An arginine on one of the target's strands, set among other basic residues and a few hydrophobic ones, was the landmark of this binding site. The target was a PB1 domain-containing protein from Rotaria, and the binder was a nanobody, numbered here sequentially along its chain. All structures and outcomes were predicted by computer, and none was tested experimentally.

Target sequence: MVLFDLMMLSLLEVKSKFGAEFRRFELDRKNPIKFDDFHKLIEDLHGLQNIAFHITYLDKDGELLSINNDTIIEHMLRVYSGLLRIFVQRKGKEIVCQLDRETD

Starting nanobody: QVKLQQSGGGLVQPGGSLRLSCAASESISGLNLMGWYRQAPGNQRELVATIVNRGSTNYADSVKGRFTISRDNAKNTVYLQMNNLEPGDTAVYYCNLLLIQRSDDDNDYWGQGTQVTVSS

The two are predicted to dock like this:
Amino acid sequence: MVLFDLMMLSLLEVKSKFGAEFRRFELDRKNPIKFDDFHKLIEDLHGLQNIAFHITYLDKDGELLSINNDTIIEHMLRVYSGLLRIFVQRKGKEIVCQLDRETD
Amino acid sequence: QVKLQQSGGGLVQPGGSLRLSCAASESISGLNLMGWYRQAPGNQRELVATIVNRGSTNYADSVKGRFTISRDNAKNTVYLQMNNLEPGDTAVYYCNLLLIQRSDDDNDYWGQGTQVTVSS
């Protein structure tokens, strides 16, 4: 089916690891997600509200590279055709708390 | 079924050093990541350090400059050298092995944990 084949070509499958937790999702190659929306998606997937975290991906050469801007997202959507593996890591010191914002 | 044999750990004074080891029960081929996570009571398990079998490393911000991950691929073993230990490093440390499969069906293995306690 031609329509079904075009749908499969438009999607990038992603597997996200946070500790022992895995989540799978798909990204639209034709409508690239912005980094801020991507970050929010990962936050929701792993329940990381009010937790600073950093995201890496495993490139085709086995290197761990940061995902921290729109340009990297556009690159990975353009060059990866199979499963993209990302790793989510809690940052050490900075936890944003809703209550702290209210007490300013 | 790969098994992970952890060793090392224990009680140490602040400023002290420990070395953790984790050996896989089988020879590991292909792209893989080994590493260390830790969990203190009441907290989620969090990454400490990972190393790809080709040598690329990643560290938690809280341990950079104090901890060093390394591996001996011939022995299928990963090591964590922990220097200048602080009470905040107290946790159960878990070894992890992630096998990257060509078929997208990765295998994720965990050791049983090793207690590290930093106190005077």
């Amino acid at each position: 089916m031609v329509l079904f084949d075009l749908m499969m070509l438009s999607l990038l499958e992603v597997k996200s690891k946070f500790g022992a937790e895995f989540r799978r999702f798909e990204l639209d190659r034709k409508n690239p997600i912005k980094f801020d929306d991507f970050h929010k998606l990962i936050e929701d997937l792993h329940g990381l509200q009010n937790i600073a975290f950093h995201i890496t991906y495993l490139d085709k050469d086995g290197e761990l590279l940061s995902i921290n801007n729109d340009t990297i997202i556009e690159h990975m959507l353009r060059v990866y055709s199979g499963l993209l593996r990302i790793f989510v890591q809690r940052k050490g010191k900075e936890i944003v708390c809703q209550l702290d914002r209210e007490t300013d | 079924q790969v098994k992970l044999q952890q060793s090392g750990g224990g009680l140490v004074q602040p400023g002290g050093s420990l070395r953790l080891s984790c050996a896989a029960s089988e020879s590991i081929s292909g792209l893989n990541l080994m590493g260390w996570y830790r969990q203190a009571p009441g907290n989620q398990r969090e990454l400490v350090a990972t190393i790809v079998n080709r040598g690329s490393t990643n560290y938690a911000d809280s341990v950079k400059g104090r901890f060093t991950i390394s591996r001996d691929n011939a022995k299928n073993t990963v090591y964590l050298q922990m220097n200048n230990l602080e009470p905040g490093d107290t946790a159960v440390y878990y070894c992890n092995l992630l096998l990257i499969q060509r078929s997208d069906d990765d295998n994720d293995y965990w050791g049983q944990g090793t207690q590290v306690t930093v106190s005077s």

That arginine, the target's R85, met the binder's CDR3, as did the target's K15, K17 and R24. CDR1 lay against the target's L58, L64 and F87, while CDR2 reached its L64 and Q89. Every swap was made in the binder, and each mutant was compared with the baseline, the best design up to that point.

D106P+D108Y was predicted to render the binder far less sticky toward the target. In CDR3, D106 had formed salt bridges with the target's K15 and R85, and D108 with its K17. The mutant could not be placed reliably, so its contacts were unknown. Lost charge pairing was a plausible cause, although proline might also have distorted the loop.

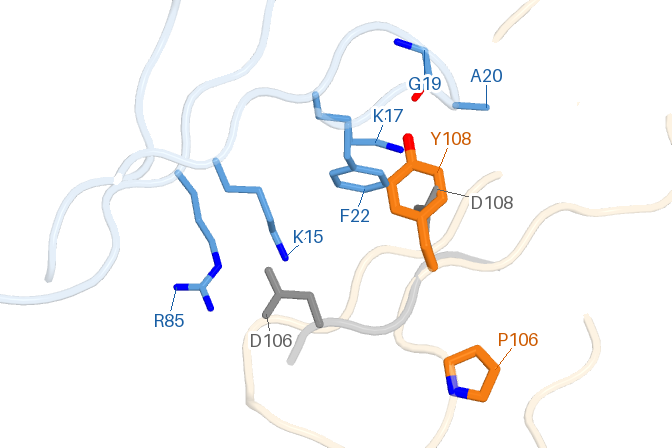
D106P+D108Y laid onto the earlier pose near the target's K15, K17, F22 and R85, with old side chains gray, new ones orange and target residues blue. Only one of the repeated predictions is pictured each time, with dashes for its possible hydrogen bonds; the text follows the consensus of the predictions, so the two can differ.

The R54V+S103G substitutions enhanced predicted affinity. In CDR2, R54 had only grazed the target's D61 and G62, whereas the compact valine settled against G62. In CDR3, S103 had made no lasting contact, but glycine formed a backbone hydrogen bond to the target's R85, perhaps through its greater flexibility. Either swap could have supplied the gain, and both entered the baseline.

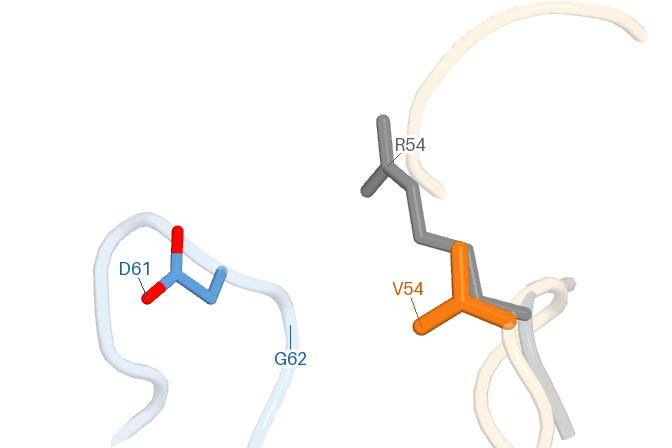
R54V beside the target's D61 and G62.

In comparison with the baseline, the binder carrying D104E showed a loss of predicted affinity. The CDR3 aspartate had held the target's R24 through a salt bridge and a backbone hydrogen bond. Glutamate merely brushed the target's K15 and R24, and the binder's D106 lost its bridge to R85. The charge was unchanged, so the extra methylene probably spoiled the geometry.

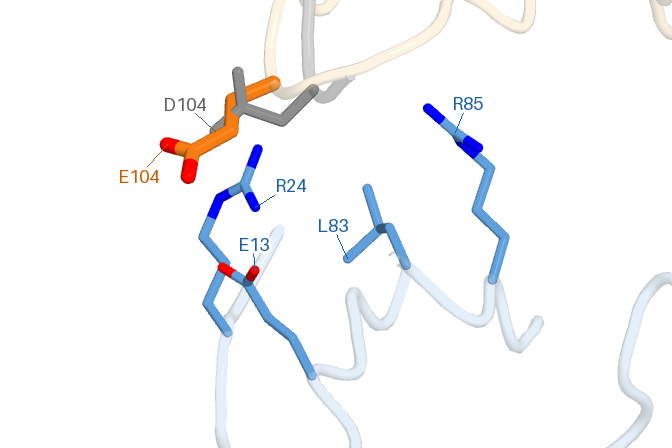
D104E near the target's E13, R24, L83 and R85.

Swapping in N96L left a much weaker binder in the prediction. Both side chains, at the base of CDR3, scarcely reached the target's K17. Elsewhere, the binder's L31 lost contact with the target's L58, and its W110 with G19. The local contacts did not explain so large a loss; asparagine may have supported the loop's shape.

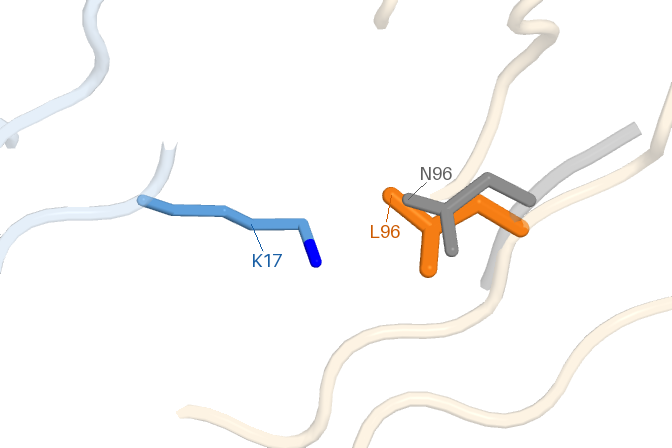
N96L near the target's K17.

Owing to V52T+T57I, the modelled complex strengthened. Threonine at CDR2 position 52 kept valine's packing against the target's G62 and L64, and added a hydrogen bond to the G62 backbone. It has nearly valine's shape but carries a hydroxyl, which suits a greasy patch bordered by exposed backbone. Neither residue at position 57 engaged the target consistently, although its contribution could not be separated. Both swaps were carried forward.

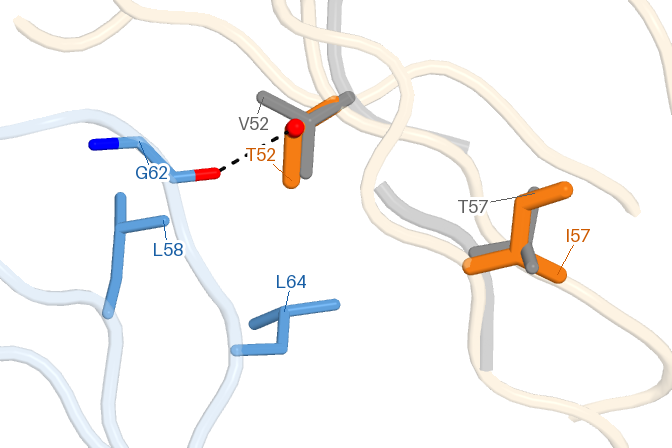
V52T+T57I near the target's L58, G62 and L64.

Against V54H+D104Q, the baseline remained the better predicted binder. Histidine traded valine's contact with the target's G62 for a hydrogen bond to the backbone of the target's D61. Glutamine gave up the salt bridge to the target's R24 and only skimmed R85. This echoed D104E, suggesting that the lost bridge mattered, but histidine's share was unknown.

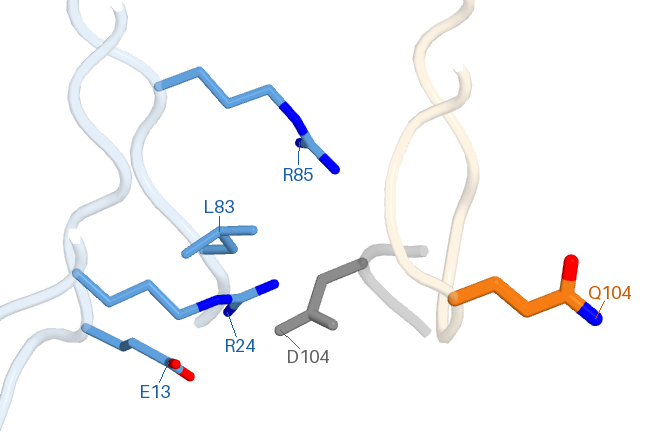
D104Q near the target's E13, R24, L83 and R85.

N58L rendered the binder stickier toward the target in the model. The CDR2 asparagine had hydrogen-bonded to the target's Q89, whereas leucine nestled against both T56 and Q89. Polar residues have carbon-rich surfaces too, and covering them apparently repaid the lost bond. This mutant became the baseline.

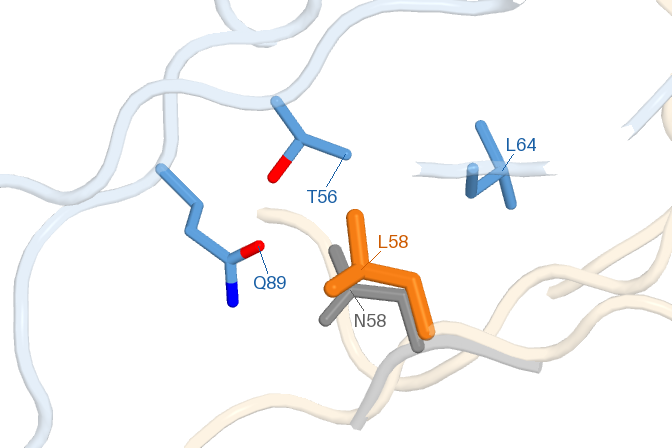
N58L among the target's T56, L64 and Q89.

The D108E substitution was roughly neutral with respect to predicted affinity. Glutamate preserved both the salt bridge to the target's K17 and the contact with its F22. Unlike position 104, this position seemed to accommodate a longer acid, perhaps because the lysine could adjust. The baseline kept aspartate.

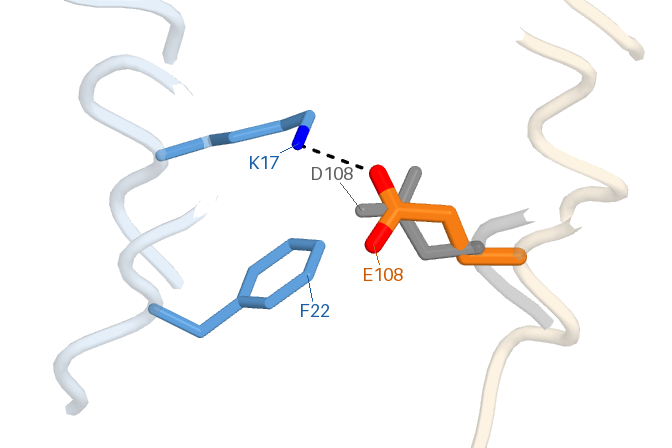
D108E beside the target's K17 and F22.

Compared with the baseline, the binder carrying L58F lost predicted affinity. Phenylalanine retained leucine's contacts with the target's T56 and Q89 and reached its H54 as well. However, the binder's Y59 lost its backbone hydrogen bond to Q89, and its framework E46 lost a salt bridge to the target's R90. The bulkier ring probably displaced its neighbours.

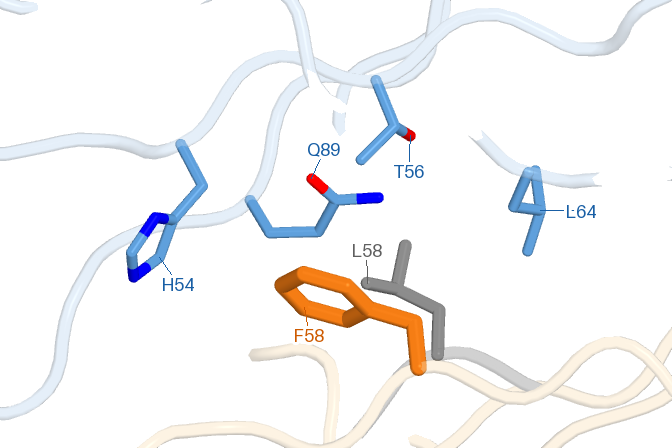
L58F among the target's H54, T56, L64 and Q89.

Swapping in I28L gave a binder predicted to be about equally good. Neither isomer at this CDR1 position made sustained contact with the target, so a change in branching had little to act on. The swap was not kept.

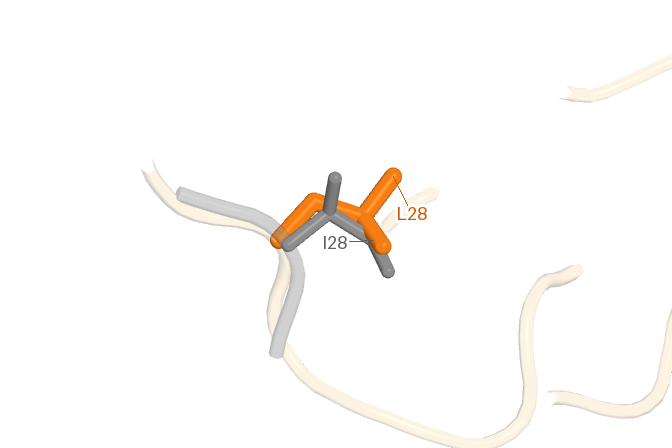
I28L, with no target residue close enough to be drawn.

With L33Q+G103R, the modelled complex weakened. In CDR1, L33 had rested against the target's L64 and F87, but the polar glutamine kept only F87. Arginine at position 103 lost glycine's backbone hydrogen bond to the target's R85 and brought positive charge toward an already basic surface. Either change could have accounted for the decline.

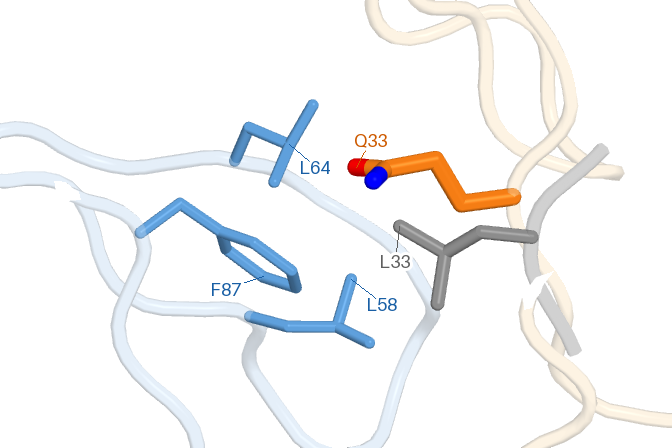
L33Q near the target's L58, L64 and F87.

When T52L+S56H was tried, the baseline was by far the better predicted binder. Leucine still touched the target's G62 and L64 but had no hydroxyl for the G62 backbone. Histidine stayed against the target's E63, yet lost serine's hydrogen bonds to E63 and the L64 backbone. The binder's L33 and E46 also lost contacts. Together, the larger side chains seemed to disrupt a close polar fit along CDR2.

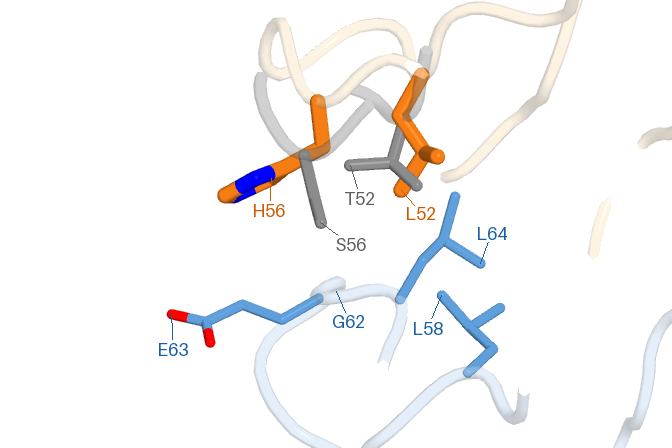
T52L+S56H near the target's L58, G62, E63 and L64.

I28L+D105N was predicted to make the binder scarcely more or less sticky. Neither position engaged the target before or after. Since I28L alone had been neutral, the charge at CDR3 position 105 appeared dispensable, despite the salt bridges on either side. The baseline stood.

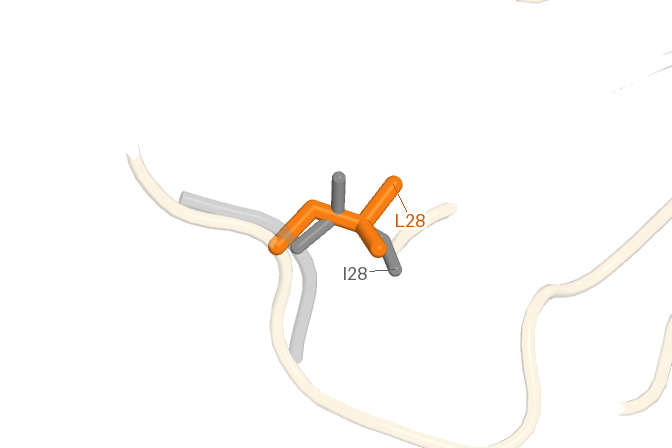
I28L, shown without target residues because none lay close enough.

The I57L+D108N substitutions reduced predicted affinity. Both isomers at position 57 only glanced off the target's L64. Asparagine at position 108 kept the contact with the target's F22 but lost the salt bridge to K17, which gained a hydrogen bond from the binder's N96. Given that glutamate had been tolerated, the missing charge was the likelier cause, though it was not tested alone.

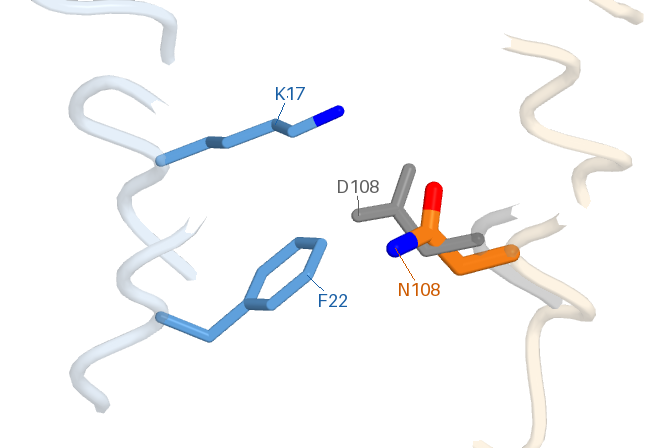
D108N beside the target's K17 and F22.

Relative to the baseline, the binder carrying D104I+D106V showed a large loss of predicted affinity. The aspartates had paired with the target's R24, K15 and R85, whereas their hydrophobic replacements found no stable partner. The backbone hydrogen bonds from the binder's Q101 and G103 to R85 also vanished, suggesting that the acids had helped anchor the surrounding loop.

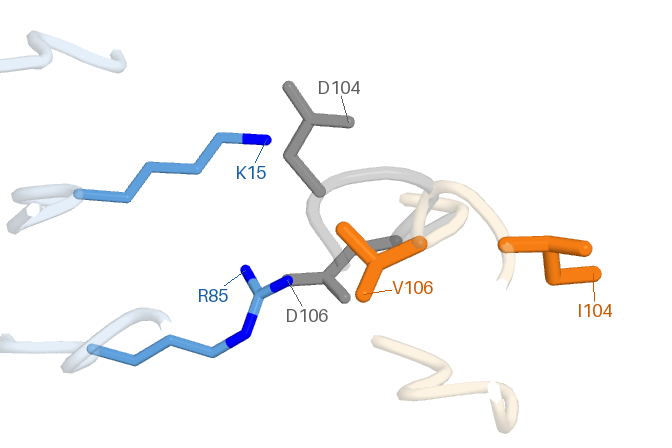
D104I+D106V near the target's K15 and R85, with the old binder laid onto the new pose.

Swapping in L31V+S56P left a weaker predicted binder. In CDR1, the shorter valine hardly reached the target's L58, on which leucine had rested. Proline touched the target's E63 and L64 but, lacking both a hydroxyl and a backbone NH, made none of serine's hydrogen bonds. The binder's T52 also lost its hold on the target's G62. The two swaps' effects could not be disentangled.

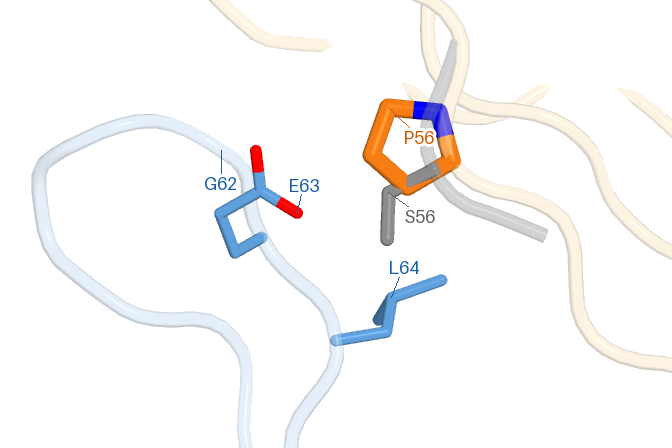
S56P near the target's G62, E63 and L64.

The best design overall was therefore the N58L mutant, carrying V52T+R54V+T57I+N58L+S103G. It was predicted to bind far better than the starting nanobody, with a confidently modelled interface.

Final nanobody: QVKLQQSGGGLVQPGGSLRLSCAASESISGLNLMGWYRQAPGNQRELVATITNVGSILYADSVKGRFTISRDNAKNTVYLQMNNLEPGDTAVYYCNLLLIQRGDDDNDYWGQGTQVTVSS

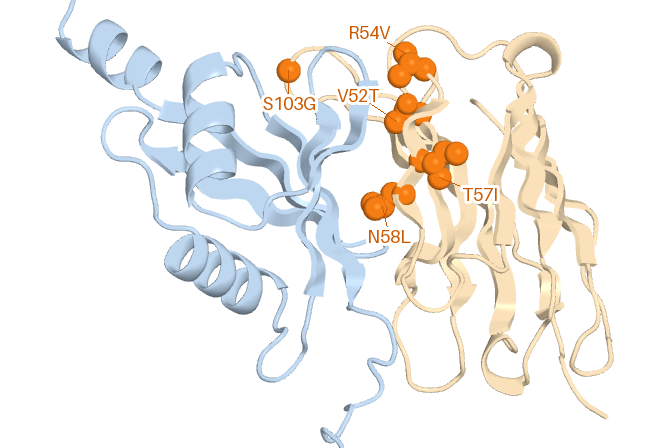
The final complex, with the target pale blue, the binder pale orange and side chains differing from the start as orange spheres.

On the target's basic face, the predictions favored acids in CDR3: aspartate at 104 for R24, aspartate at 106 for K15 and R85, and either acid at 108 for K17. The preferred design also had glycine at 103, its backbone bonded to R85, and retained N96. In CDR1, it used leucines at 31 and 33 to cover the target's L58, L64 and F87. Along the target's G62 to L64, the predictions favored compact CDR2 residues, with threonine at 52 and serine at 56 for hydrogen bonding and valine at 54 for packing. Leucine at binder position 58 best suited the target's T56 and Q89.

The predictions disfavored mutants that neutralized the paired acids, lengthened D104, put leucine at 96, shortened L31 or made L33 polar, removed the hydroxyls at 52 and 56, or placed phenylalanine at 58. Several of these lessons came from paired swaps, so they applied more firmly to the combinations than to any one residue.